Scientist: The target is a secreted protein from Saccharothrix: MPPVDAECYVCSSASGERLHLWLKALPGGGVWAWLAESALPAVEFTREESDRLLTLWADLRRMLHAGESSDQLRCVVVTEVDSRQRTVLVYGLQEGFITYWRVGEPRDPVLLDLNAMDELIEAWTDVRT

The starting nanobody, numbered sequentially along its chain: QVQLQESGGGLVQAGGSLRLSCAGSGRTSSLVVMAWFRQAPGKEREFVSSIDLDNDETVYRDSVKGRFTIARDNAANAVYLQMNSLKPEDTAVYYCAAVSEEMNLLYWGQGTQVTVSS

Predicted complex (target, then binder):
């Protein structure tokens, strides 16, 4: 269940799936994020991890817009402070789509087009403002 | 600049066992997670198991829990996958993967074939 003060951002994957991303600002510039369609729990990003994610999203969006593809997968690692357990978010760049999955997630990867990436970047940026 | 080498694949009868190994070389000091994925013919590559290289915590796909075990090999940048009670559905090319936090990259090996016959 999302916290009362989390906000829901709805976006559509390139395959037409509606996704519900819940976001909440955390102290120090961090972000609490939960994808309602995920079987895995929410992720708490530090400011530094959030900055890395936004940088990666901007790079992927730029390359997608330019029509690029790559067989090199990119990732963002989020480390829980107390347990030091790691969450790994993996991104690929195919012609026409960014692919996204979270290591351990039992669902198919999410396909993201330019519109979805713009919506995600805007939502994430807004929650940190 | 991480190279991953898988070994240990082969042909085995249903109910049998195999042990896959993966050794990393190159700039391995930034690796934080190692994992196994697999891809059967005509299917997408799917997650099998991972291990955190700092605290040894493991994750398994539900369909392999209790049958497969991921663990660190004696080398700090090597892992193995012990596969027991193998089923024909486990037939796939198995890929080792490694996650670098510093480089923000997921590295892949070239894969090793596992074939489980009835």
């Amino acid at each position: 269940m999302p916290p009362v003060d989390a906000e829901c951002y709805v976006c559509s994957s390139a395959s037409g799936e509606r996704l519900h991303l819940w976001l909440k600002a955390l102290p120090g510039g961090g972000v609490w994020a939960w994808l309602a369609e995920s079987a895995l729990p929410a992720v708490e990003f530090t400011r530094e991890e959030s900055d890395r994610l936004l940088t990666l999203w901007a790079d992927l969006r730029r390359m997608l817009h330019a029509g690029e593809s790559s067989d090199q997968l990119r990732c963002v690692v989020v480390t829980e402070v107390d347990s030091r357990q790691r969450t790994v978010l993996v991104y690929g760049l195919q012609e026409g789509f960014i692919t996204y999955w979270r290591v351990g997630e039992p669902r198919d990867p999410v396909l993201l087009d330019l519109n979805a990436m713009d919506e995600l970047i805007e939502a994430w940026t807004d929650v940190r403002t | 600049q991480v190279q991953l080498q898988e070994s240990g694949g082969g042909l085995v009868q249903a109910g049998g066992s195999l042990r896959l190994s993966c050794a990393g070389s190159g700039r391995t000091s930034s690796l934080v997670v190692m994992a196994w994925f697999r891809q059967a013919p005509g299917k997408e590559r799917e997650f099998v198991s991972s291990i955190d290289l700092d605290n040894d915590e493991t994750v398994y796909r539900d369909s392999v829990k209790g049958r497969f075990t991921i663990a660190r090999d004696n080398a700090a940048n090597a892992v193995y996958l012990q596969m027991n009670s193998l089923k024909p559905e486990d037939t796939a090319v198995y890929y080792c993967a490694a996650v670098s936090e510093e480089m923000n990259l997921l590295y892949w090996g070239q894969g090793t074939q596992v074939t489980v016959s009835s």

Colleague: All structures and binding changes here are computed predictions, not observations.

Scientist: The binder's CDR3 Leu106 rests against the target's Leu73 and Val90, with a backbone hydrogen bond to Leu73. Is Leu106Asn a gain-of-affinity mutation?

Colleague: No, predicted affinity falls sharply, and no reliable pose emerges. In this version of the loop, asparagine may not compensate for the lost hydrophobic contact. The starting design remains the running best.

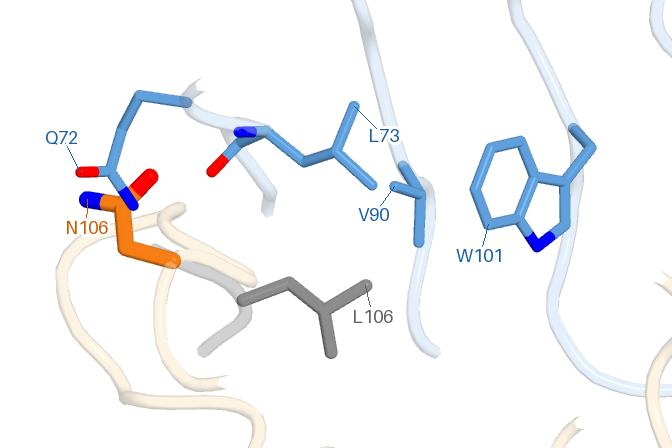
Leu106Asn overlaid on the earlier pose near Leu73 and Val90, with old side chains gray, new ones orange and target residues blue. Dashes in these pictures mark polar contacts in a single prediction; a bond that most other predictions lack is treated as absent in the text.

Scientist: CDR2's Glu57 hydrogen-bonds to the target's Gln85, and CDR3's Leu105 lies against its Gln72 and Arg74. After Glu57His+Leu105Asp+Leu106Asn, how well does this binder bind?

Colleague: Far less well, the predictions say, and its placement is uncertain. This design includes Leu106Asn, so it says little about the other two mutations.

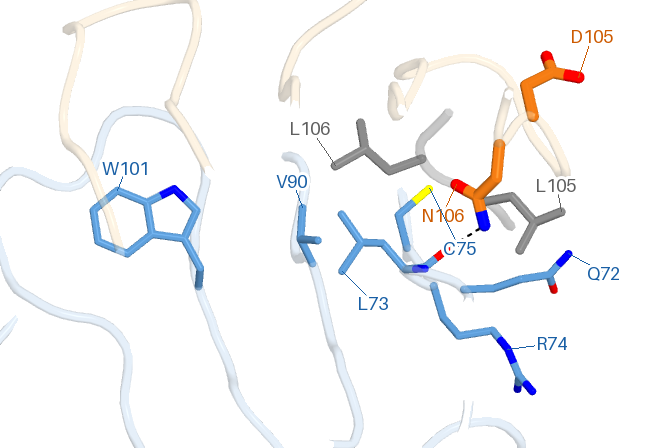
Leu105Asp+Leu106Asn near the target's Gln72, Leu73 and Arg74.

Scientist: In CDR3, Val99 touches the target's Val88, Met103 has no consistent partner, and Asn104 bonds backbone to backbone with its Cys75. Does Val99Met+Met103Gln+Asn104Ile outperform the running best?

Colleague: Yes, it is predicted to bind better and becomes the running best. Met99 reaches Cys75 as well as Val88, while Gln103 only grazes Cys75. Ile104 keeps the backbone bond and adds contact with the target's Thr55, Leu56 and Arg74. Extra nonpolar packing plausibly outweighs Leu106's lost contacts, though no single mutation can be credited.

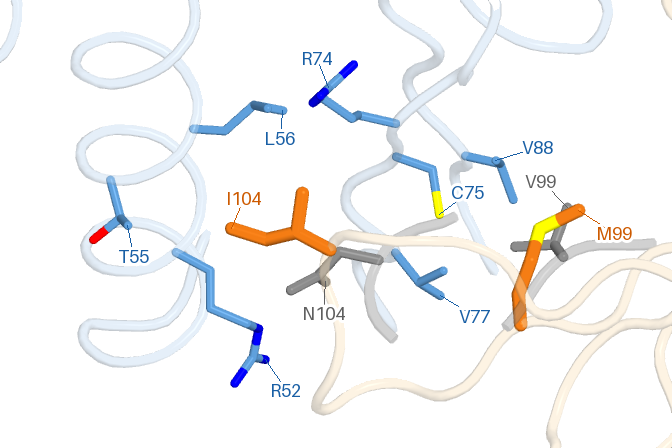
Val99Met+Asn104Ile near the target's Thr55, Leu56, Cys75 and Val88.

Scientist: CDR1's Val32 sits against the target's Arg86. Does Val32Ile gain affinity?

Colleague: No, the predicted loss is large, with no dependable pose. Perhaps there is no room for the extra carbon, but the contacts don't settle it.

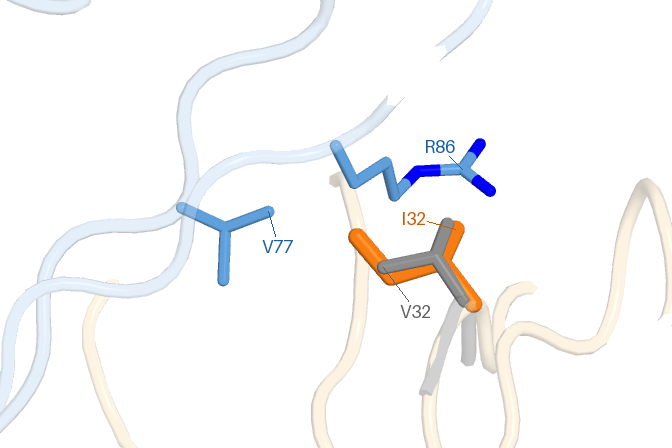
Val32Ile overlaid on the earlier pose beside the target's Val77 and Arg86.

Scientist: CDR2's Ser50 and CDR3's Ser100 just brush the target's Val103 and Val77, respectively. CDR3's Glu101 touches Val77 and hydrogen-bonds to the target's Thr79 and Arg52. How is binding after Ser50Tyr+Ser100Ile+Glu101Asp?

Colleague: It is expected to be much weaker, and the arrangement is unresolved. Replacing two small serines with bulky residues may crowd the loops, but the three effects can't be separated.

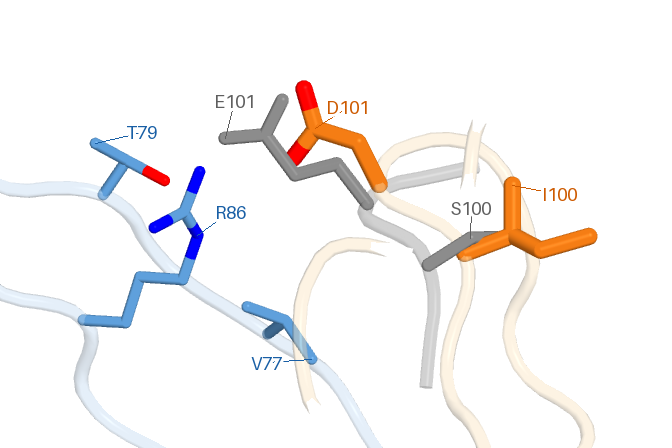
Ser100Ile+Glu101Asp near the target's Val77, Thr79 and Arg86.

Scientist: The binder's Ile104 nestles against the target's Thr55, Leu56 and Arg74. Does Ile104Glu outperform the running best?

Colleague: No, it underperforms badly in the predictions and finds no convincing pose. Partly burying a charge beside Leu56 is probably costly, even with Arg74 nearby.

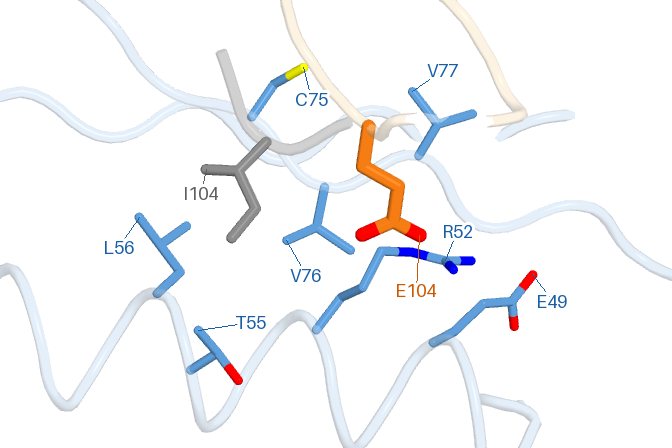
Ile104Glu overlaid on the earlier pose near the target's Arg52, Thr55 and Leu56.

Scientist: CDR1's Val33 hardly reaches the target's Arg86, and Ser50 has only its faint contact with the target's Val103. Is Val33Gln+Ser50Trp a gain in affinity?

Colleague: No, predicted affinity drops, so the running best stands. Gln33 skims the target's Val77, and Trp50 presses on Val77, Arg86 and Val88. The binder shifts, and CDR2's Asp52 and Asp54 lose their salt bridges to Arg86. The new packing seems to come at the expense of those charge pairs.

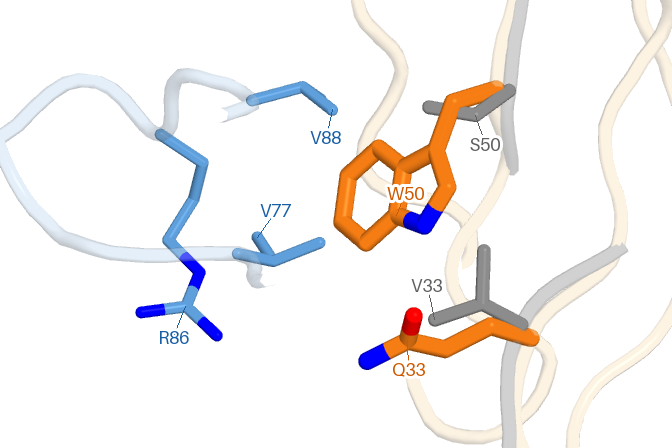
Val33Gln+Ser50Trp near the target's Val77, Arg86 and Val88, with the old binder overlaid on the new pose.

Scientist: Ile104 covers the target's Thr55, Leu56 and Arg74, and Leu105 also leans on Arg74. How well does the binder bind after Ile104Tyr+Leu105Asp?

Colleague: Far better, by prediction, and both mutations carry forward. Tyr104 keeps isoleucine's contacts, extends to the target's Arg52 and Val76, and hydrogen-bonds to Arg52's backbone. Asp105 forms a salt bridge with Arg74, and Leu106 regains its backbone bond to Leu73. A broad ring against the helix and an acid facing arginine both look suitable, though their shares are unknown.

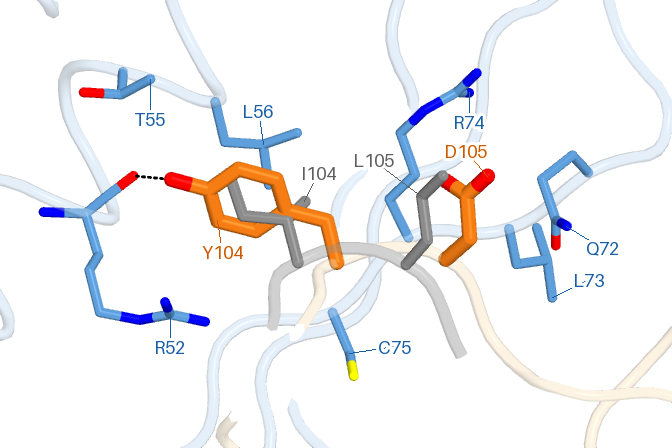
Ile104Tyr+Leu105Asp near the target's Arg52, Thr55, Leu56 and Arg74.

Scientist: Glu101 now also forms a salt bridge with the target's Arg86, while Tyr104 spans its helix and neighboring strand. Does Glu101Leu+Tyr104Arg beat the running best?

Colleague: No, modelled binding is far worse, with no trustworthy pose. Arg104 would put positive charge near the target's Arg52 and Arg74, a plausible cause, although this pair doesn't isolate it.

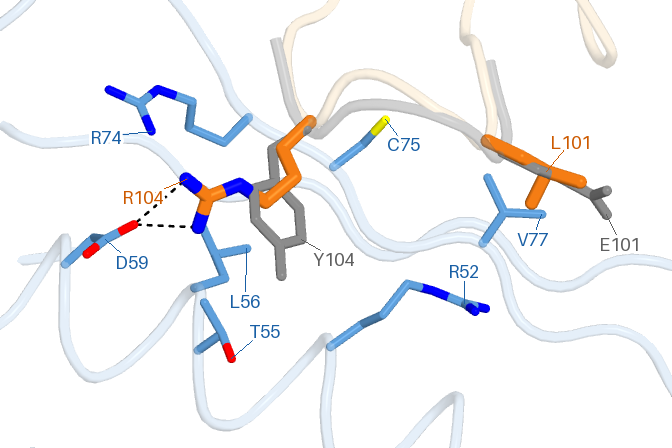
Glu101Leu+Tyr104Arg near the target's Arg52, Leu56, Arg74 and Val77.

Scientist: In CDR2, Asp54 pairs with the target's Arg86, and Glu57 bonds to its Gln85. Does Asp54Trp+Glu57His raise affinity?

Colleague: No, computed affinity falls steeply, and the pose is in doubt. Removing two acids beside an arginine probably spoils the charge match, though tryptophan's bulk could also matter.

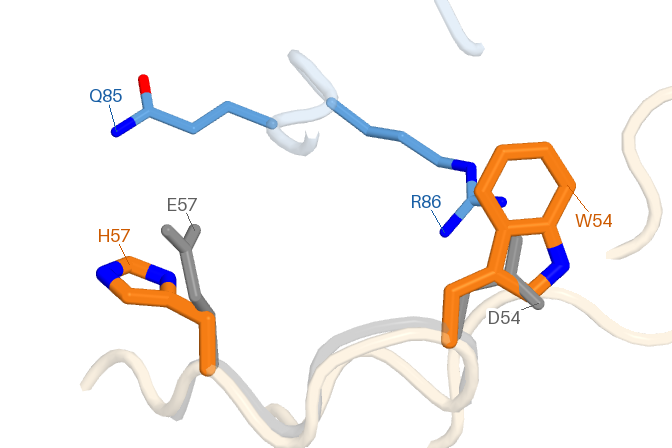
Asp54Trp+Glu57His near the target's Gln85 and Arg86.

Scientist: Val33 now makes glancing contact with the target's Val88. What is binding like after Val33Ile?

Colleague: It is predicted to improve, giving a new running best. Ile33 sits firmly against Val88, so the extra carbon likely closes a small hydrophobic gap.

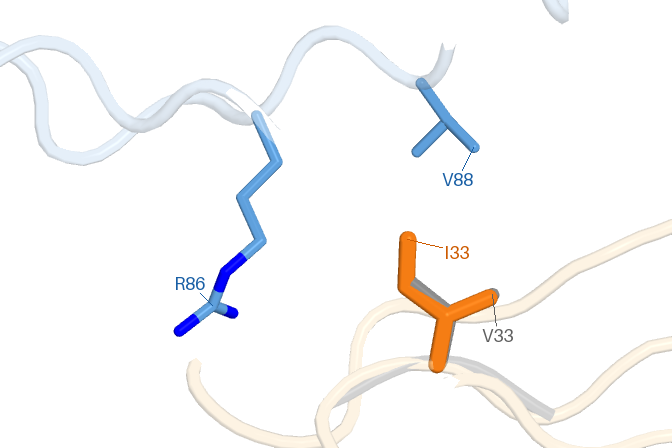
Val33Ile beside the target's Arg86 and Val88.

Scientist: Ser50 remains at the edge of the target's Val103, Glu101 engages its Val77, Thr79 and Arg86, and Leu106 lies along its Leu73, Arg74 and Cys75. Does Ser50Arg+Glu101Lys+Leu106Ala outperform the running best?

Colleague: No, it is predicted to fall far short. Arg50 bonds to Arg86's backbone, but Lys101 has only a backbone bond to the target's Arg52, and Ala106 scarcely meets Cys75. Added positive charge near Arg86 and reduced packing may both hurt.

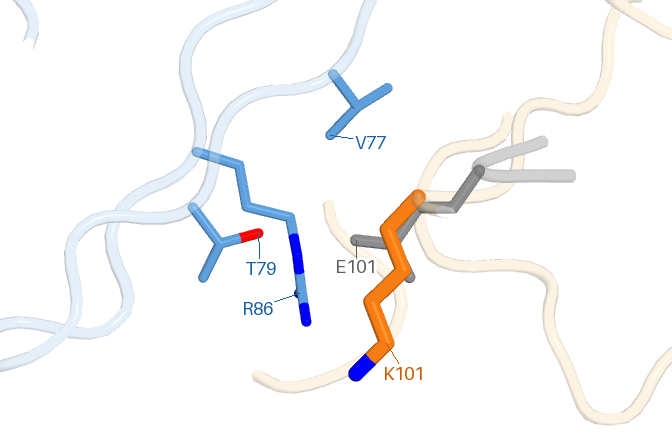
Glu101Lys near the target's Val77, Thr79 and Arg86.

Scientist: Asp52 has a salt bridge to the target's Arg86, and Leu106 adds backbone bonds to its Gln72 and Leu73. Is Asp52Glu+Leu106Met a gain in affinity?

Colleague: No, the expected loss is large. Glu52 keeps the bridge and Met106 still touches Leu73 and Cys75, but those backbone bonds disappear. Ile33, Tyr104 and Asp105 each lose a contact too, suggesting that the longer side chains disturb the wider fit.

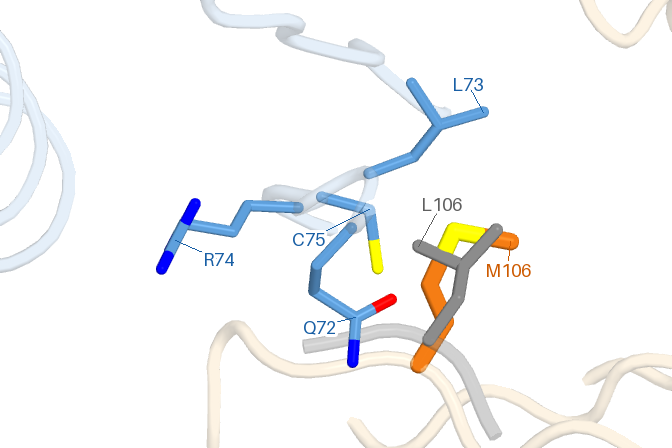
Leu106Met near the target's Gln72, Leu73, Arg74 and Cys75.

Scientist: Ser100 only skirts the target's Val77, and Leu106 still holds its Gln72 to Cys75 stretch. How well does the binder bind after Ser100Asp+Leu106Asn?

Colleague: Better, according to the predictions, and this becomes the running best. Asn106 touches Cys75 and hydrogen-bonds to its backbone, while Asp100 stays peripheral. Framework Phe37 gains contact with the target's Cys75 and Val90, and Ile33 with Arg86, although Glu57 and Tyr104 lose hydrogen bonds. Leu106Asn alone was predicted to hurt the starting design, so its effect probably depends on the remodelled loop or on Asp100.

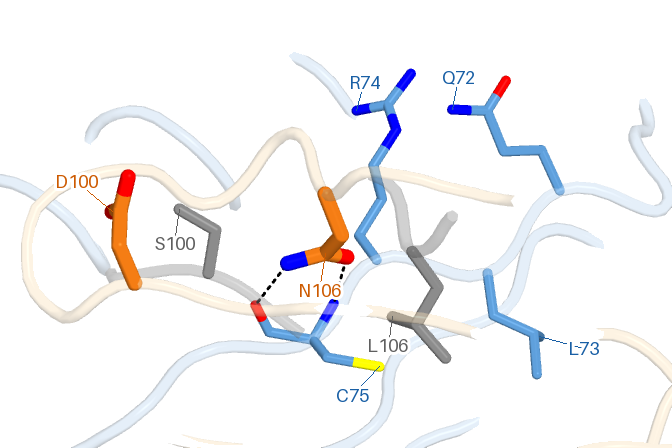
Ser100Asp+Leu106Asn, with the target's Gln72, Leu73, Arg74 and Cys75.

Scientist: The binder's Gln103 lightly touches the target's Arg52 and Cys75. Does Gln103Met outperform the running best?

Colleague: No, they are predicted to perform alike, so Gln103 stays. Met103 settles against the target's Glu49, Arg52, Leu53 and Val76, and it is unclear why that brings no gain.

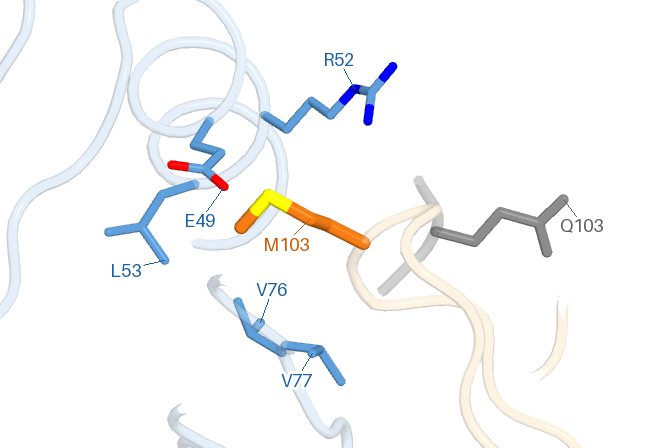
Gln103Met near the target's Glu49, Arg52, Leu53 and Val76.

Scientist: Glu101 bonds to the target's Arg52 and Thr79 and forms salt bridges with its Arg84 and Arg86. Does Glu101Leu gain affinity?

Colleague: No, predicted affinity is about unchanged, so Glu101 stays. Leu101 keeps the backbone bond to Arg52 and lies against the target's Val77, which may offset the lost polar contacts. That points toward Tyr104Arg as the trouble in the earlier pair, though the background differs.

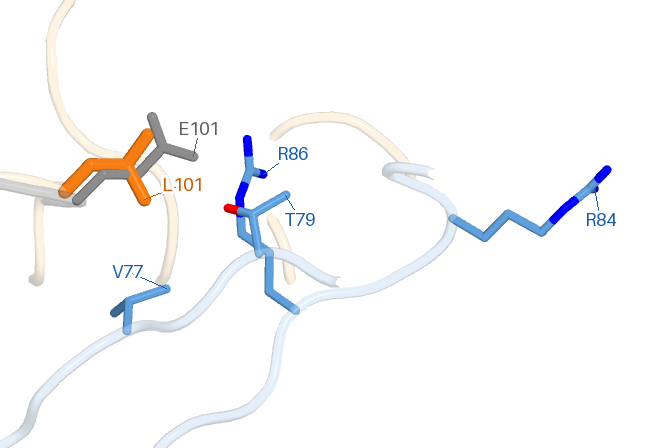
Glu101Leu near the target's Val77, Thr79, Arg84 and Arg86.

Scientist: Which design is best overall?

Colleague: The one carrying Val33Ile+Val99Met+Ser100Asp+Met103Gln+Asn104Tyr+Leu105Asp+Leu106Asn relative to the start. It is predicted to bind far better, with a confidently modelled interface.

Its sequence: QVQLQESGGGLVQAGGSLRLSCAGSGRTSSLVIMAWFRQAPGKEREFVSSIDLDNDETVYRDSVKGRFTIARDNAANAVYLQMNSLKPEDTAVYYCAAMDEEQYDNYWGQGTQVTVSS

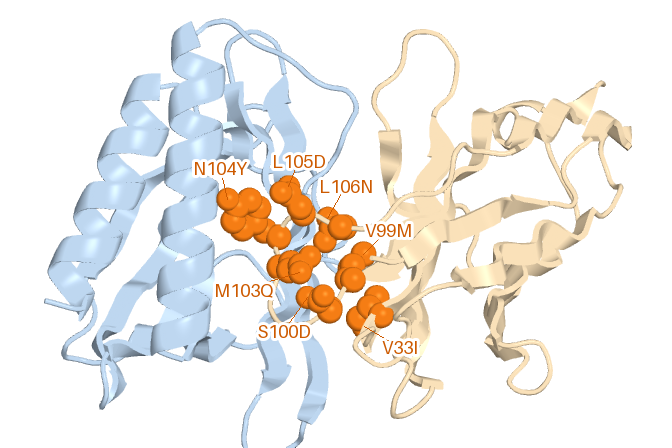
The whole final complex, with the target pale blue, the binder pale orange and side chains differing from the start as orange spheres.

Scientist: What does this target want from a binder?

Colleague: The predictions favor hydrophobic cover for its strands, with the binder's Ile33, Phe37 and Met99 over the target's Leu73, Cys75, Val77, Val88 and Val90. They favor Tyr104 against the helix at Thr55 and Leu56, where it also hydrogen-bonds to the target's Asp59. Acids suit the target's arginines, with Asp52 and Asp54 facing Arg86 and Asp105 facing Arg74.

Binder position 101 accepts glutamate or leucine, and 103 glutamine or methionine. Asn106 is favored only alongside Asp100 in the remodelled loop. The predictions argue against enlarging Val32 and against charge at 104. Less certainly, since these came in combinations, they disfavor large residues at 50, replacing the CDR2 acids, and positive charge near Arg86.